# Substitutions in an antibody Fv directed at an OmpR/PhoB-type domain

The target is an OmpR/PhoB-type domain-containing protein from Hyphomicrobiales, possibly shown as a single domain: MLSTQFLLLEGDKPVPLGSRALELLIALLERRGELVSKQDLMARVWPKVFVEPANLTVHMSALRRALRDGQDGRRFIVNIPGRGYRFVASVEASGSGN

The starting binder is an antibody Fv: VH: EVQLVESGGGLVQPKGSLKLSCAASGFTFSDYSMNWVRQAPGKGLEWVARIISVFPGSVTYYADSVKDRFTISRDDSQSMLYLQMNNLKTEDTAMYYCVRGGFEYWGQGTSVTVSS VL: DIQMTQSPASLSASVGETVTITCRASGNIYNYLAWFQQKQGKSPQLLVYNTNKLVDGVPSRFSGSGSGTQYSLKINSLQPEDFGSYYCQHYYNSPPTFGGGTKLEIK

Co-folded model of the target and the binder:
């Protein structure tokens, strides 16, 4: 089991988010701009554990809520039914940090 | 190993109430959706309810036949799943199974009979 | 909600025969389809998941296939222990619904 201490910040303030939802964000960012299958996401976030798509959907919804996805024209994650998810927001790769 | 043990079944009159329990062990309980599935005597399988833990709470789903009468809940710290059944009807008579998401592991079932 | 239509409702066959049970989903379930076996008086047992993946310990005479809305379970060289009821189930989304079942009787 990979146990990590990661934080999602909005400005300087922590955003309340479950650990599985945070792992989903990390998995999507590792492949930003790419279509990531549901199977790949489940394997990445729940290694060696069989989970079903409903479990992924619930945690993905929690992540999207924490990101305020779809508010004020901000789109971070696109669901492609039957295929998977894609992180679509622009990410600056400067020295701005992660 | 994974174990699911239901309890709380019995004979109850129509409009009565009953609470089923399922004790889980052998896996990280909070990682899995948990489900109740029932089977009326001589009939097929019917999914009843599902609960998924997600920070800061949970998400629940119900079959239309039990919506507003049954409440699924879980206690992740004790690895327990529950089904509160209110306003019971004779058509709720069935074997009730506790089932882990993925549907590979089923309990032995607990019998509920609703009869006047 | 996605409904599963399973056929046939009952089936009689002899040891050594090959039988096929089918399920049709009312919408695309993207291969999130399972097959269960239930012996009389017992809890259901998962045989196949993700359309064609056998659970460890399930004999290779069982096989699943399908895509989209059409799925099937095939049992080659039927054995006496294969007697019982069979159910399909989708788990693409909530609610995860079951087919009506197929009772397989060995002649």
């Amino acid at each position: 089991m990979l146990s990590t201490q990661f934080l999602l910040l909005e400005g300087d303030k922590p955003v309340p988010l479950g650990s599985r939802a945070l792992e989903l964000l990390i998995a999507l960012l590792e492949r930003r701009g790419e279509l990531v299958s549901k199977q790949d996401l489940m394997a990445r976030v729940w290694p060696k554990v069989f989970v079903e798509p409903a479990n992924l959907t619930v945690h993905m919804s929690a992540l999207r809520r924490a990101l305020r996805d779809g508010q004020d024209g901000r789109r971070f994650i696109v669901n492609i039914p039957g295929r998977g998810y894609r992180f679509v927001a622009s990410v600056e790769a400067s020295g701005s940090g992660n | 190993e994974v174990q699911l043990v239901e309890s709380g079944g019995g004979l109850v009159q129509p409009k009565g109430s009953l609470k089923l329990s399922c004790a889980a062990s052998g896996f990280t309980f909070s990682d899995y959706s948990m489900n109740w599935v029932r089977q009326a005597p001589g009939k097929g399988l019917e999914w009843v309810a599902r609960i998924i833990s997600v920070f800061p709470g949970s998400v629940t789903y119900y079959a239309d036949s039990v919506k507003d009468r049954f409440t699924i809940s879980r206690d992740d710290s004790q690895s327990m799943l529950y089904l509160q059944m209110n306003n019971l009807k004779t058509e709720d008579t069935a074997m009730y199974y506790c089932v882990r998401g993925g549907f590979e592991y089923w309990g032995q079932g607990t019998s509920v009979t609703v009869s006047s | 909600d996605i409904q599963m239509t399973q056929s046939p409702a009952s089936l009689s066959a002899s040891v050594g025969e090959t039988v096929t049970i089918t399920c049709r989903a009312s919408g695309n379930i993207y291969n999130y389809l399972a097959w269960f076996q239930q012996k009389q008086g017992k809890s259901p047992q998962l045989l196949v998941y993700n359309t064609n993946k056998l659970v460890d310990g399930v004999p290779s005479r069982f096989s699943g296939s399908g895509s989209g809305t059409q799925y099937s379970l095939k049992i080659n060289s039927l054995q006496p222990e294969d007697f019982g009821s069979y159910y399909c189930q989708h788990y693409y989304n909530s609610p995860p619904t079951f087919g009506g079942g197929t009772k397989l009787e060995i002649k």

Numbering is sequential along each chain. Binder residues are labelled VH or VL, and unlabelled residues belong to the target. Every structure and every effect on binding comes from a predictive model rather than from measurement.

The site combines loop residues Pro16 to Gly18, Trp46 and Val49 to Glu52 with helical residues that include Arg20, Pro53 to Asn55, Val58 and His59. In the starting complex, Glu52 forms a salt bridge with VH Arg50 and hydrogen bonds with VH Ser33 and VH Gly102. VH Asp31 pairs with Arg20, while CDR-H2 covers Val58, His59 and the Pro16 loop. VL tyrosines rest against Phe50 and Pro53.

Each mutant is built on and compared with the current lead, initially the starting Fv.

## VH p.Phe55Ile + VH p.Gly57Asn + VL p.Tyr32Asn

In this model, these substitutions appear to leave the Fv far worse at binding the target. In the lead, VH Phe55 of CDR-H2 lies against Pro16, Leu17 and Gly18, VL Tyr32 of CDR-L1 touches Pro53, and VH Gly57 has no persistent partner. The mutant removes aromatic surface and a flexible glycine together, but it cannot be placed reliably, so the cause remains open.

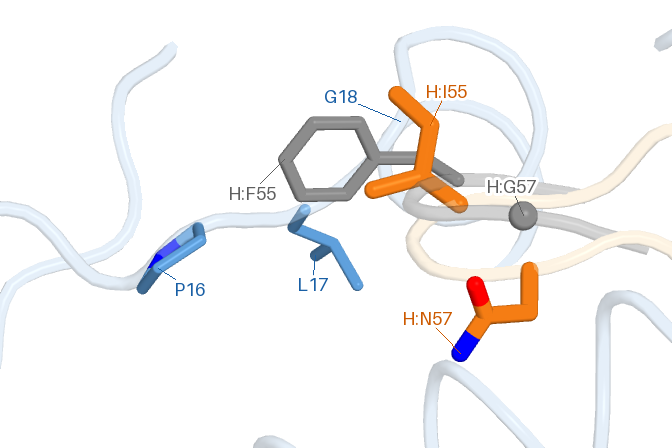
VH p.Phe55Ile + VH p.Gly57Asn near Pro16, Leu17 and Gly18, with old side chains gray, new ones orange and target residues blue. Each close-up shows one of several predicted models, with close polar atoms joined by dashes; the text goes by what most predictions agree on, which may be fewer bonds.

## VH p.Tyr32Leu

Consider VH p.Tyr32Leu, in CDR-H1. Relative to the current lead, predicted affinity is raised. Both tyrosine and leucine pack against Val49, so the contacts do not explain the gain. An aliphatic side chain is at least a reasonable partner for valine, and the ring and hydroxyl seem dispensable. This mutant becomes the lead.

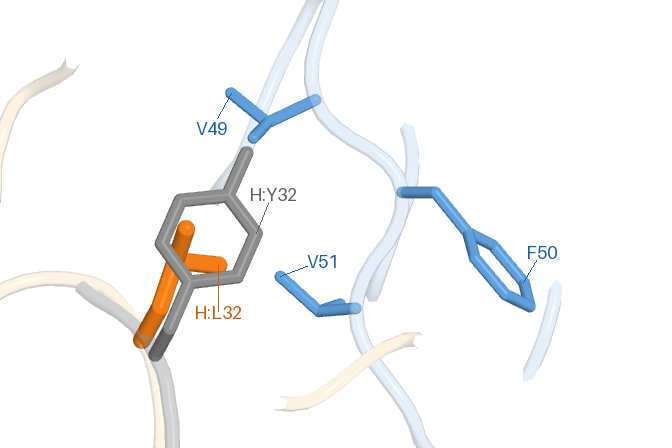
VH p.Tyr32Leu beside Val49, Phe50 and Val51.

## VH p.Ser53Asn + VL p.Tyr49Thr + VL p.Tyr92Arg

When this combination is evaluated for binding, the computed call is unfavorable. VH Asn53 preserves the backbone hydrogen bond to His59, and framework residue VL Thr49 still meets Phe50. In CDR-L3, VL Tyr92 grazes Lys38, Pro53, Ala54 and Gly82, whereas arginine grazes only Pro53.

VH Glu104 and VL Leu46 gain contact with Phe50, and VL Asn50 bonds to Gln39, but VL Tyr91 leaves Phe50 and VH Val59 leaves Val58. The new contacts apparently fail to compensate, and the lead stands.

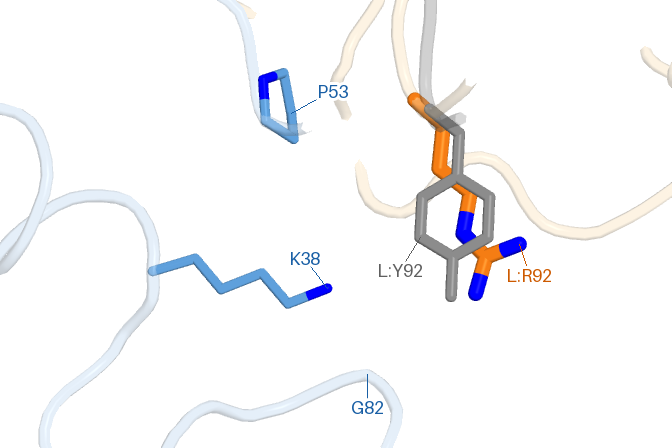
VL p.Tyr92Arg with Lys38, Pro53 and Gly82.

## VH p.Asn35Trp + VH p.Glu104Gln + VL p.Tyr32Asn

This set is predicted to be favorable for binding. VH Asn35, in CDR-H1, has no lasting target contact, but tryptophan both packs against Glu52 and hydrogen bonds to it, as an indole with its broad face and NH donor can. VH Gln104, in CDR-H3, gives up a marginal contact with Phe50, and VL Asn32 only brushes Pro53.

Elsewhere, VH Phe103 gains packing on Phe50, and VH Asp31 gains packing on Arg20 and a backbone hydrogen bond to Trp46. The VH Arg50 salt bridge to Glu52 disappears, as does packing of VH Leu32 on Val49 and VH Ile52 on Asn55. The tryptophan is a plausible contributor, though its effect is not isolated. All three substitutions pass into the new lead.

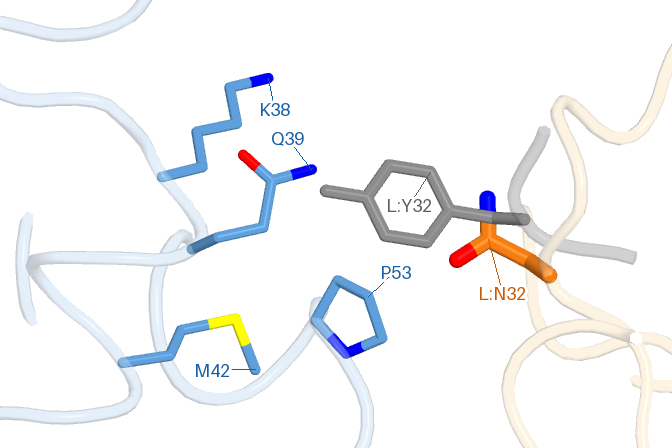
VL p.Tyr32Asn with Lys38, Gln39, Met42 and Pro53.

## VH p.Ser53Ala + VH p.Gly101Tyr + VL p.Tyr91Val

Binding-wise, this mutant is predicted to be severely impaired, and it has no dependable pose. In the lead, VH Ser53 lightly touches His59, VH Gly101 of CDR-H3 skims Phe50 and Glu52, and VL Tyr91 of CDR-L3 spans Phe50, Glu52 and Pro53. Crowding at the glycine or loss of the tyrosine's wide ring could each be responsible. The lead is retained.

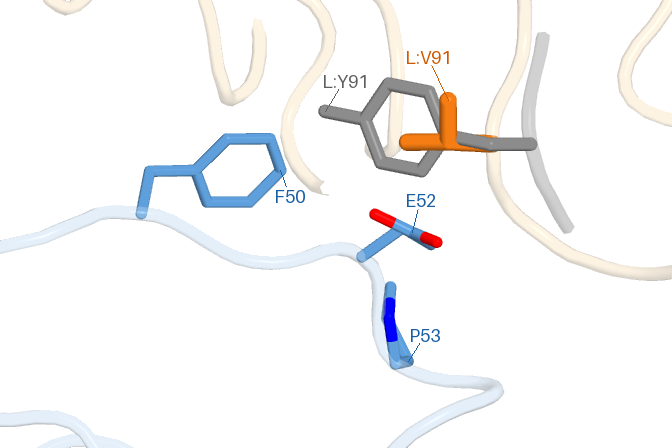
VL p.Tyr91Val, laid onto the lead's pose, with Phe50, Glu52 and Pro53.

## VH p.Gly101Val + VL p.Tyr49Trp

In the model, this pair appears to make the Fv a much poorer binder. VL Trp49 contacts Phe50 as the tyrosine does. VH Val101 presses on Glu52, which loses its hydrogen bond to the VH Gly102 backbone and returns to VH Arg50. VH Asp31 also loses its packing on Arg20 and its bond to Trp46. Added bulk may disturb the setting of Glu52, although the tryptophan could share the blame. Neither is kept.

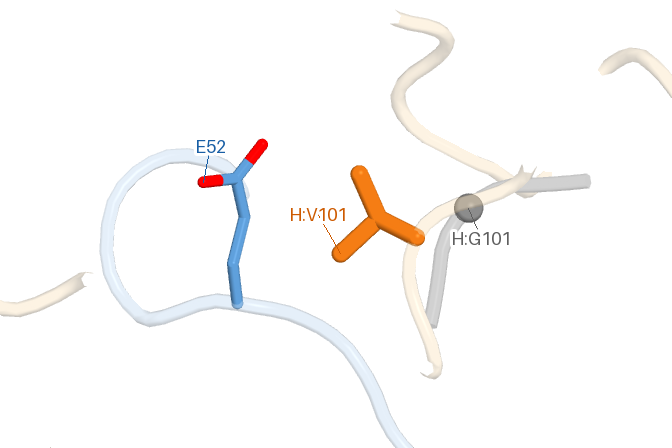
VH p.Gly101Val next to Glu52.

## VH p.Phe55Ile

Consider VH p.Phe55Ile by itself. Against the current lead, modelled affinity is sharply lowered. Isoleucine reaches the same Pro16, Leu17 and Gly18 as phenylalanine, and the only contact lost is between VH Phe103 and Glu52. The contacts give little explanation for so large an effect, and the lead keeps its phenylalanine.

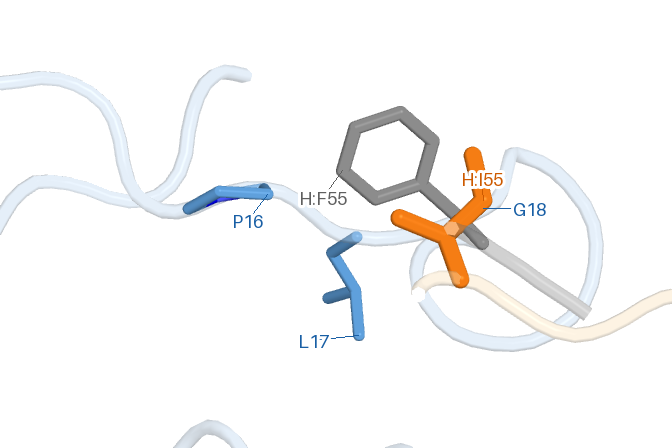
VH p.Phe55Ile against Pro16, Leu17 and Gly18.

## VH p.Ser33Asn + VH p.Phe55Val

Evaluated for its effect on binding, this pair receives a strongly unfavorable prediction. It lengthens VH Ser33, a CDR-H1 hydrogen-bond partner of Glu52, and shortens the side chain covering the Pro16 loop. Asparagine can donate hydrogen bonds, but with a different reach from serine. No trustworthy complex emerges to separate these effects, and the mutant is set aside.

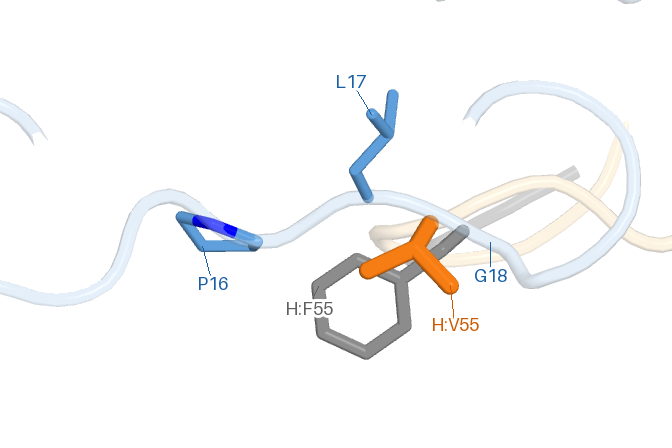
VH p.Phe55Val with Pro16, Leu17 and Gly18.

## VH p.Phe55Leu + VL p.Tyr91Ser

These substitutions are predicted to be highly unfavorable for binding. They remove rings from separate patches, one over Pro16 to Gly18 and the other over Phe50, Glu52 and Pro53. Serine retains a hydroxyl but offers little of tyrosine's packing surface. The pose is too uncertain to show which loss matters, and the lead is unchanged.

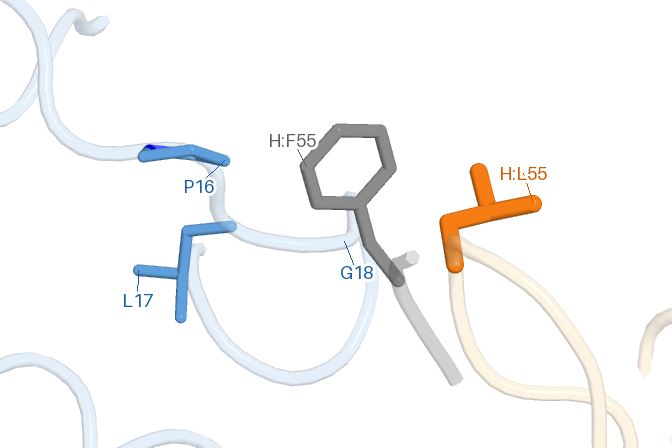
VH p.Phe55Leu with Pro16, Leu17 and Gly18.

## VH p.Ser33Leu

In terms of predicted binding, the VH p.Ser33Leu mutant is greatly impaired. Leucine packs against Glu52, Ala54 and Asn55 and makes a backbone hydrogen bond to Asn55, but it cannot replace serine's bond to Glu52. VH Phe103 and VL Asn50 also come away from Phe50, and VH Asp31 loses packing on Arg20. A small donor seems to suit the carboxylate better than a larger hydrocarbon, even one that touches more of the target. Serine stays.

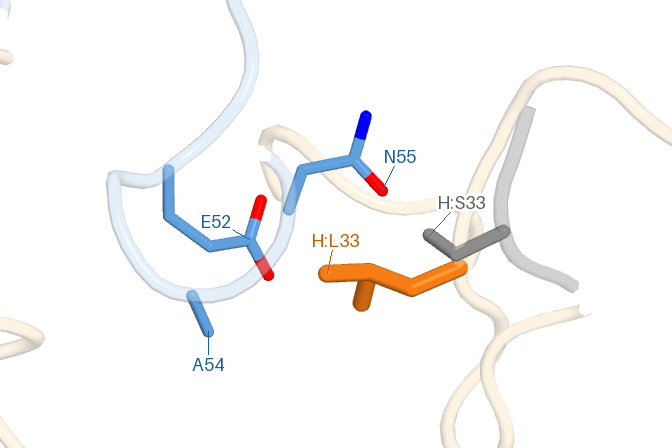
VH p.Ser33Leu among Glu52, Ala54 and Asn55.

## VH p.Gly101Leu

In this model, VH p.Gly101Leu appears to leave the Fv far less able to bind. Where glycine skims Phe50 and Glu52, leucine reaches Trp46, Val49, Val51 and Asn55. Glu52, however, loses its hydrogen bonds to VH Ser33, VH Trp35 and VH Gly102, and regains the VH Arg50 salt bridge. As in the valine mutant, a side chain here seems to disrupt a polar network that neither extra packing nor the salt bridge replaces. Glycine is retained.

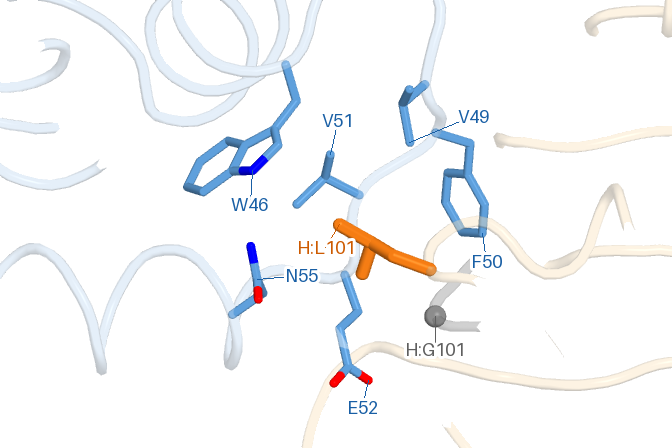
VH p.Gly101Leu with Trp46, Val49, Phe50, Val51, Glu52 and Asn55.

## VH p.Ile52Leu + VH p.Val54Gln + VL p.Tyr91Asn

Consider these three together. Expected affinity falls far below that of the current lead, and no credible pose is found. In the lead, VH Ile52 and VH Val54 of CDR-H2 pack on Val58 and His59. The mutant changes the branching of the first, makes the second polar, and removes the VL Tyr91 ring from Phe50, Glu52 and Pro53. Any of these might weaken nonpolar packing, and none is adopted.

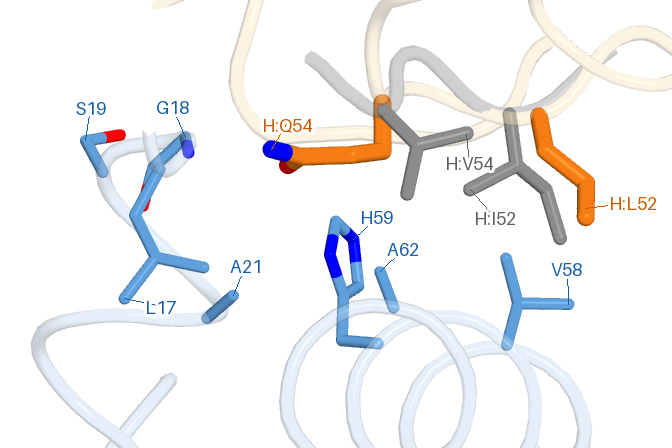
VH p.Ile52Leu + VH p.Val54Gln, laid onto the lead's pose, with Leu17, Gly18, Ser19, Ala21, Val58, His59 and Ala62.

## VH p.Phe55Leu + VH p.Gly101Asp + VH p.Gly102Lys

On evaluation, the computed call for this combination is strongly unfavorable. Besides changing the residue over the Pro16 loop, it puts charged side chains on the CDR-H3 glycines beside Glu52. Aspartate could repel that carboxylate, and lysine could distort the backbone that bonds to it. Without a reliable pose these remain conjectures, and the lead stands.

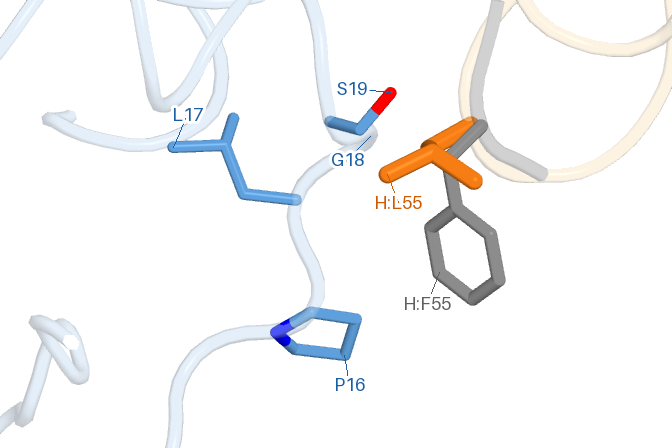
VH p.Phe55Leu, laid onto the lead's pose, with Pro16, Leu17, Gly18 and Ser19.

## VH p.Leu32Phe + VH p.Trp35Tyr + VL p.Tyr49Phe

This set is predicted to be very unfavorable for binding. VH Phe32 packs on Val49 and Val51, where leucine only brushes Trp46 and Val51. VH Tyr35 keeps both packing and hydrogen bonding with Glu52, and VL Phe49 stays on Phe50. Yet VH Asp31 loses packing on Arg20, and VH Phe103 on Phe50. Conservative exchanges may thus unsettle their neighbours, though the contacts only partly account for the drop. The mutant is not carried forward.

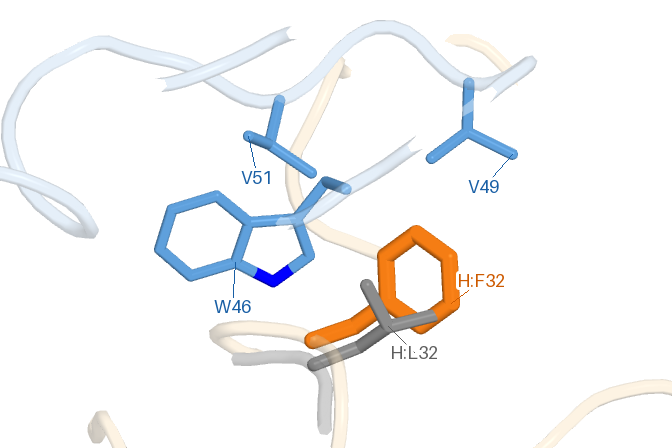
VH p.Leu32Phe with Trp46, Val49 and Val51.

## VH p.Arg50Ser + VH p.Phe55Ile

Binding-wise, this mutant is predicted to be improved. In the lead, VH Arg50 of CDR-H2 merely grazes Glu52 and Ala54, and serine makes no stable contact. VH Ile55 still covers Pro16 to Gly18, VH Ile52 regains Asn55, and VH Val54 moves from Val58 to Ala62.

Because VH p.Phe55Ile alone fares far worse on the same lead, VH p.Arg50Ser makes the difference in this background. Removing a long, underused arginine may let CDR-H2 settle differently along the helix. Whether isoleucine contributes is unknown, since the serine is not tested alone. Both are adopted.

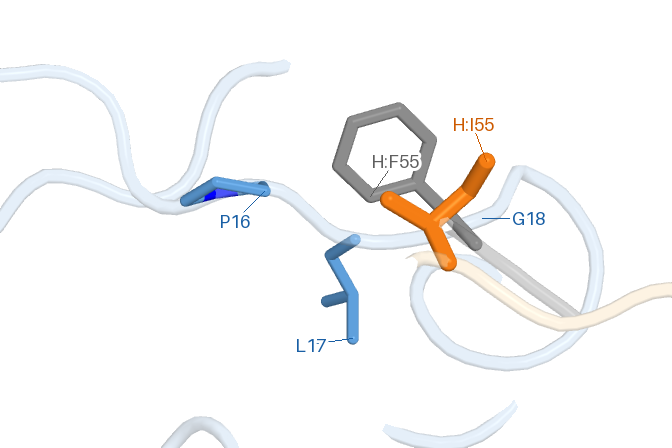
VH p.Phe55Ile beside Pro16, Leu17 and Gly18.

## The resulting Fv

This last mutant is the best overall, with a confidently modelled interface and far better predicted binding than the start. It carries VH p.Tyr32Leu + VH p.Asn35Trp + VH p.Arg50Ser + VH p.Phe55Ile + VH p.Glu104Gln + VL p.Tyr32Asn.

Its sequence is: VH: EVQLVESGGGLVQPKGSLKLSCAASGFTFSDLSMWWVRQAPGKGLEWVASIISVIPGSVTYYADSVKDRFTISRDDSQSMLYLQMNNLKTEDTAMYYCVRGGFQYWGQGTSVTVSS VL: DIQMTQSPASLSASVGETVTITCRASGNIYNNLAWFQQKQGKSPQLLVYNTNKLVDGVPSRFSGSGSGTQYSLKINSLQPEDFGSYYCQHYYNSPPTFGGGTKLEIK

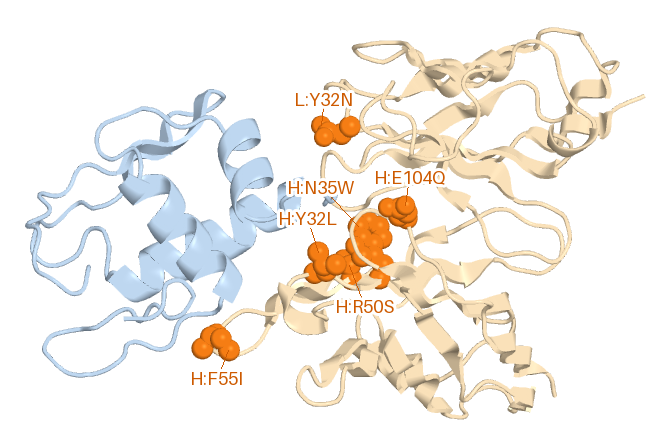
The whole final complex, with the target pale blue, the binder pale orange and side chains that differ from the start as orange spheres.

## What the target wants from a binder

The predictions favor neutral hydrogen-bond donors around Glu52: a small serine at VH 33, tryptophan at VH 35 and the backbone of VH Gly102, with glycine at VH 101 leaving room. A salt bridge from VH 50 is dispensable in this setting, while VH Asp31 keeps its charge pairing with Arg20 and bonds to Ser19 and Trp46.

Around this polar centre, the favored designs place aromatic rings at VH 103, VL 49 and VL 91 against Phe50, with VL Tyr91 also covering Pro53. Aliphatic residues at VH 52, 54 and 59 line the helix from Asn55 to Ala62, and leucine is preferred to tyrosine at VH 32. The Pro16 loop takes a hydrophobic residue at VH 55, either phenylalanine or, alongside VH Ser50, isoleucine.

The predictions argue against bulk at VH 33 or VH 101, against shrinking VH Phe55 on its own and, less directly, against replacing VL Tyr91. Above all, they disfavor extra packing gained at the cost of the hydrogen bonds to Glu52.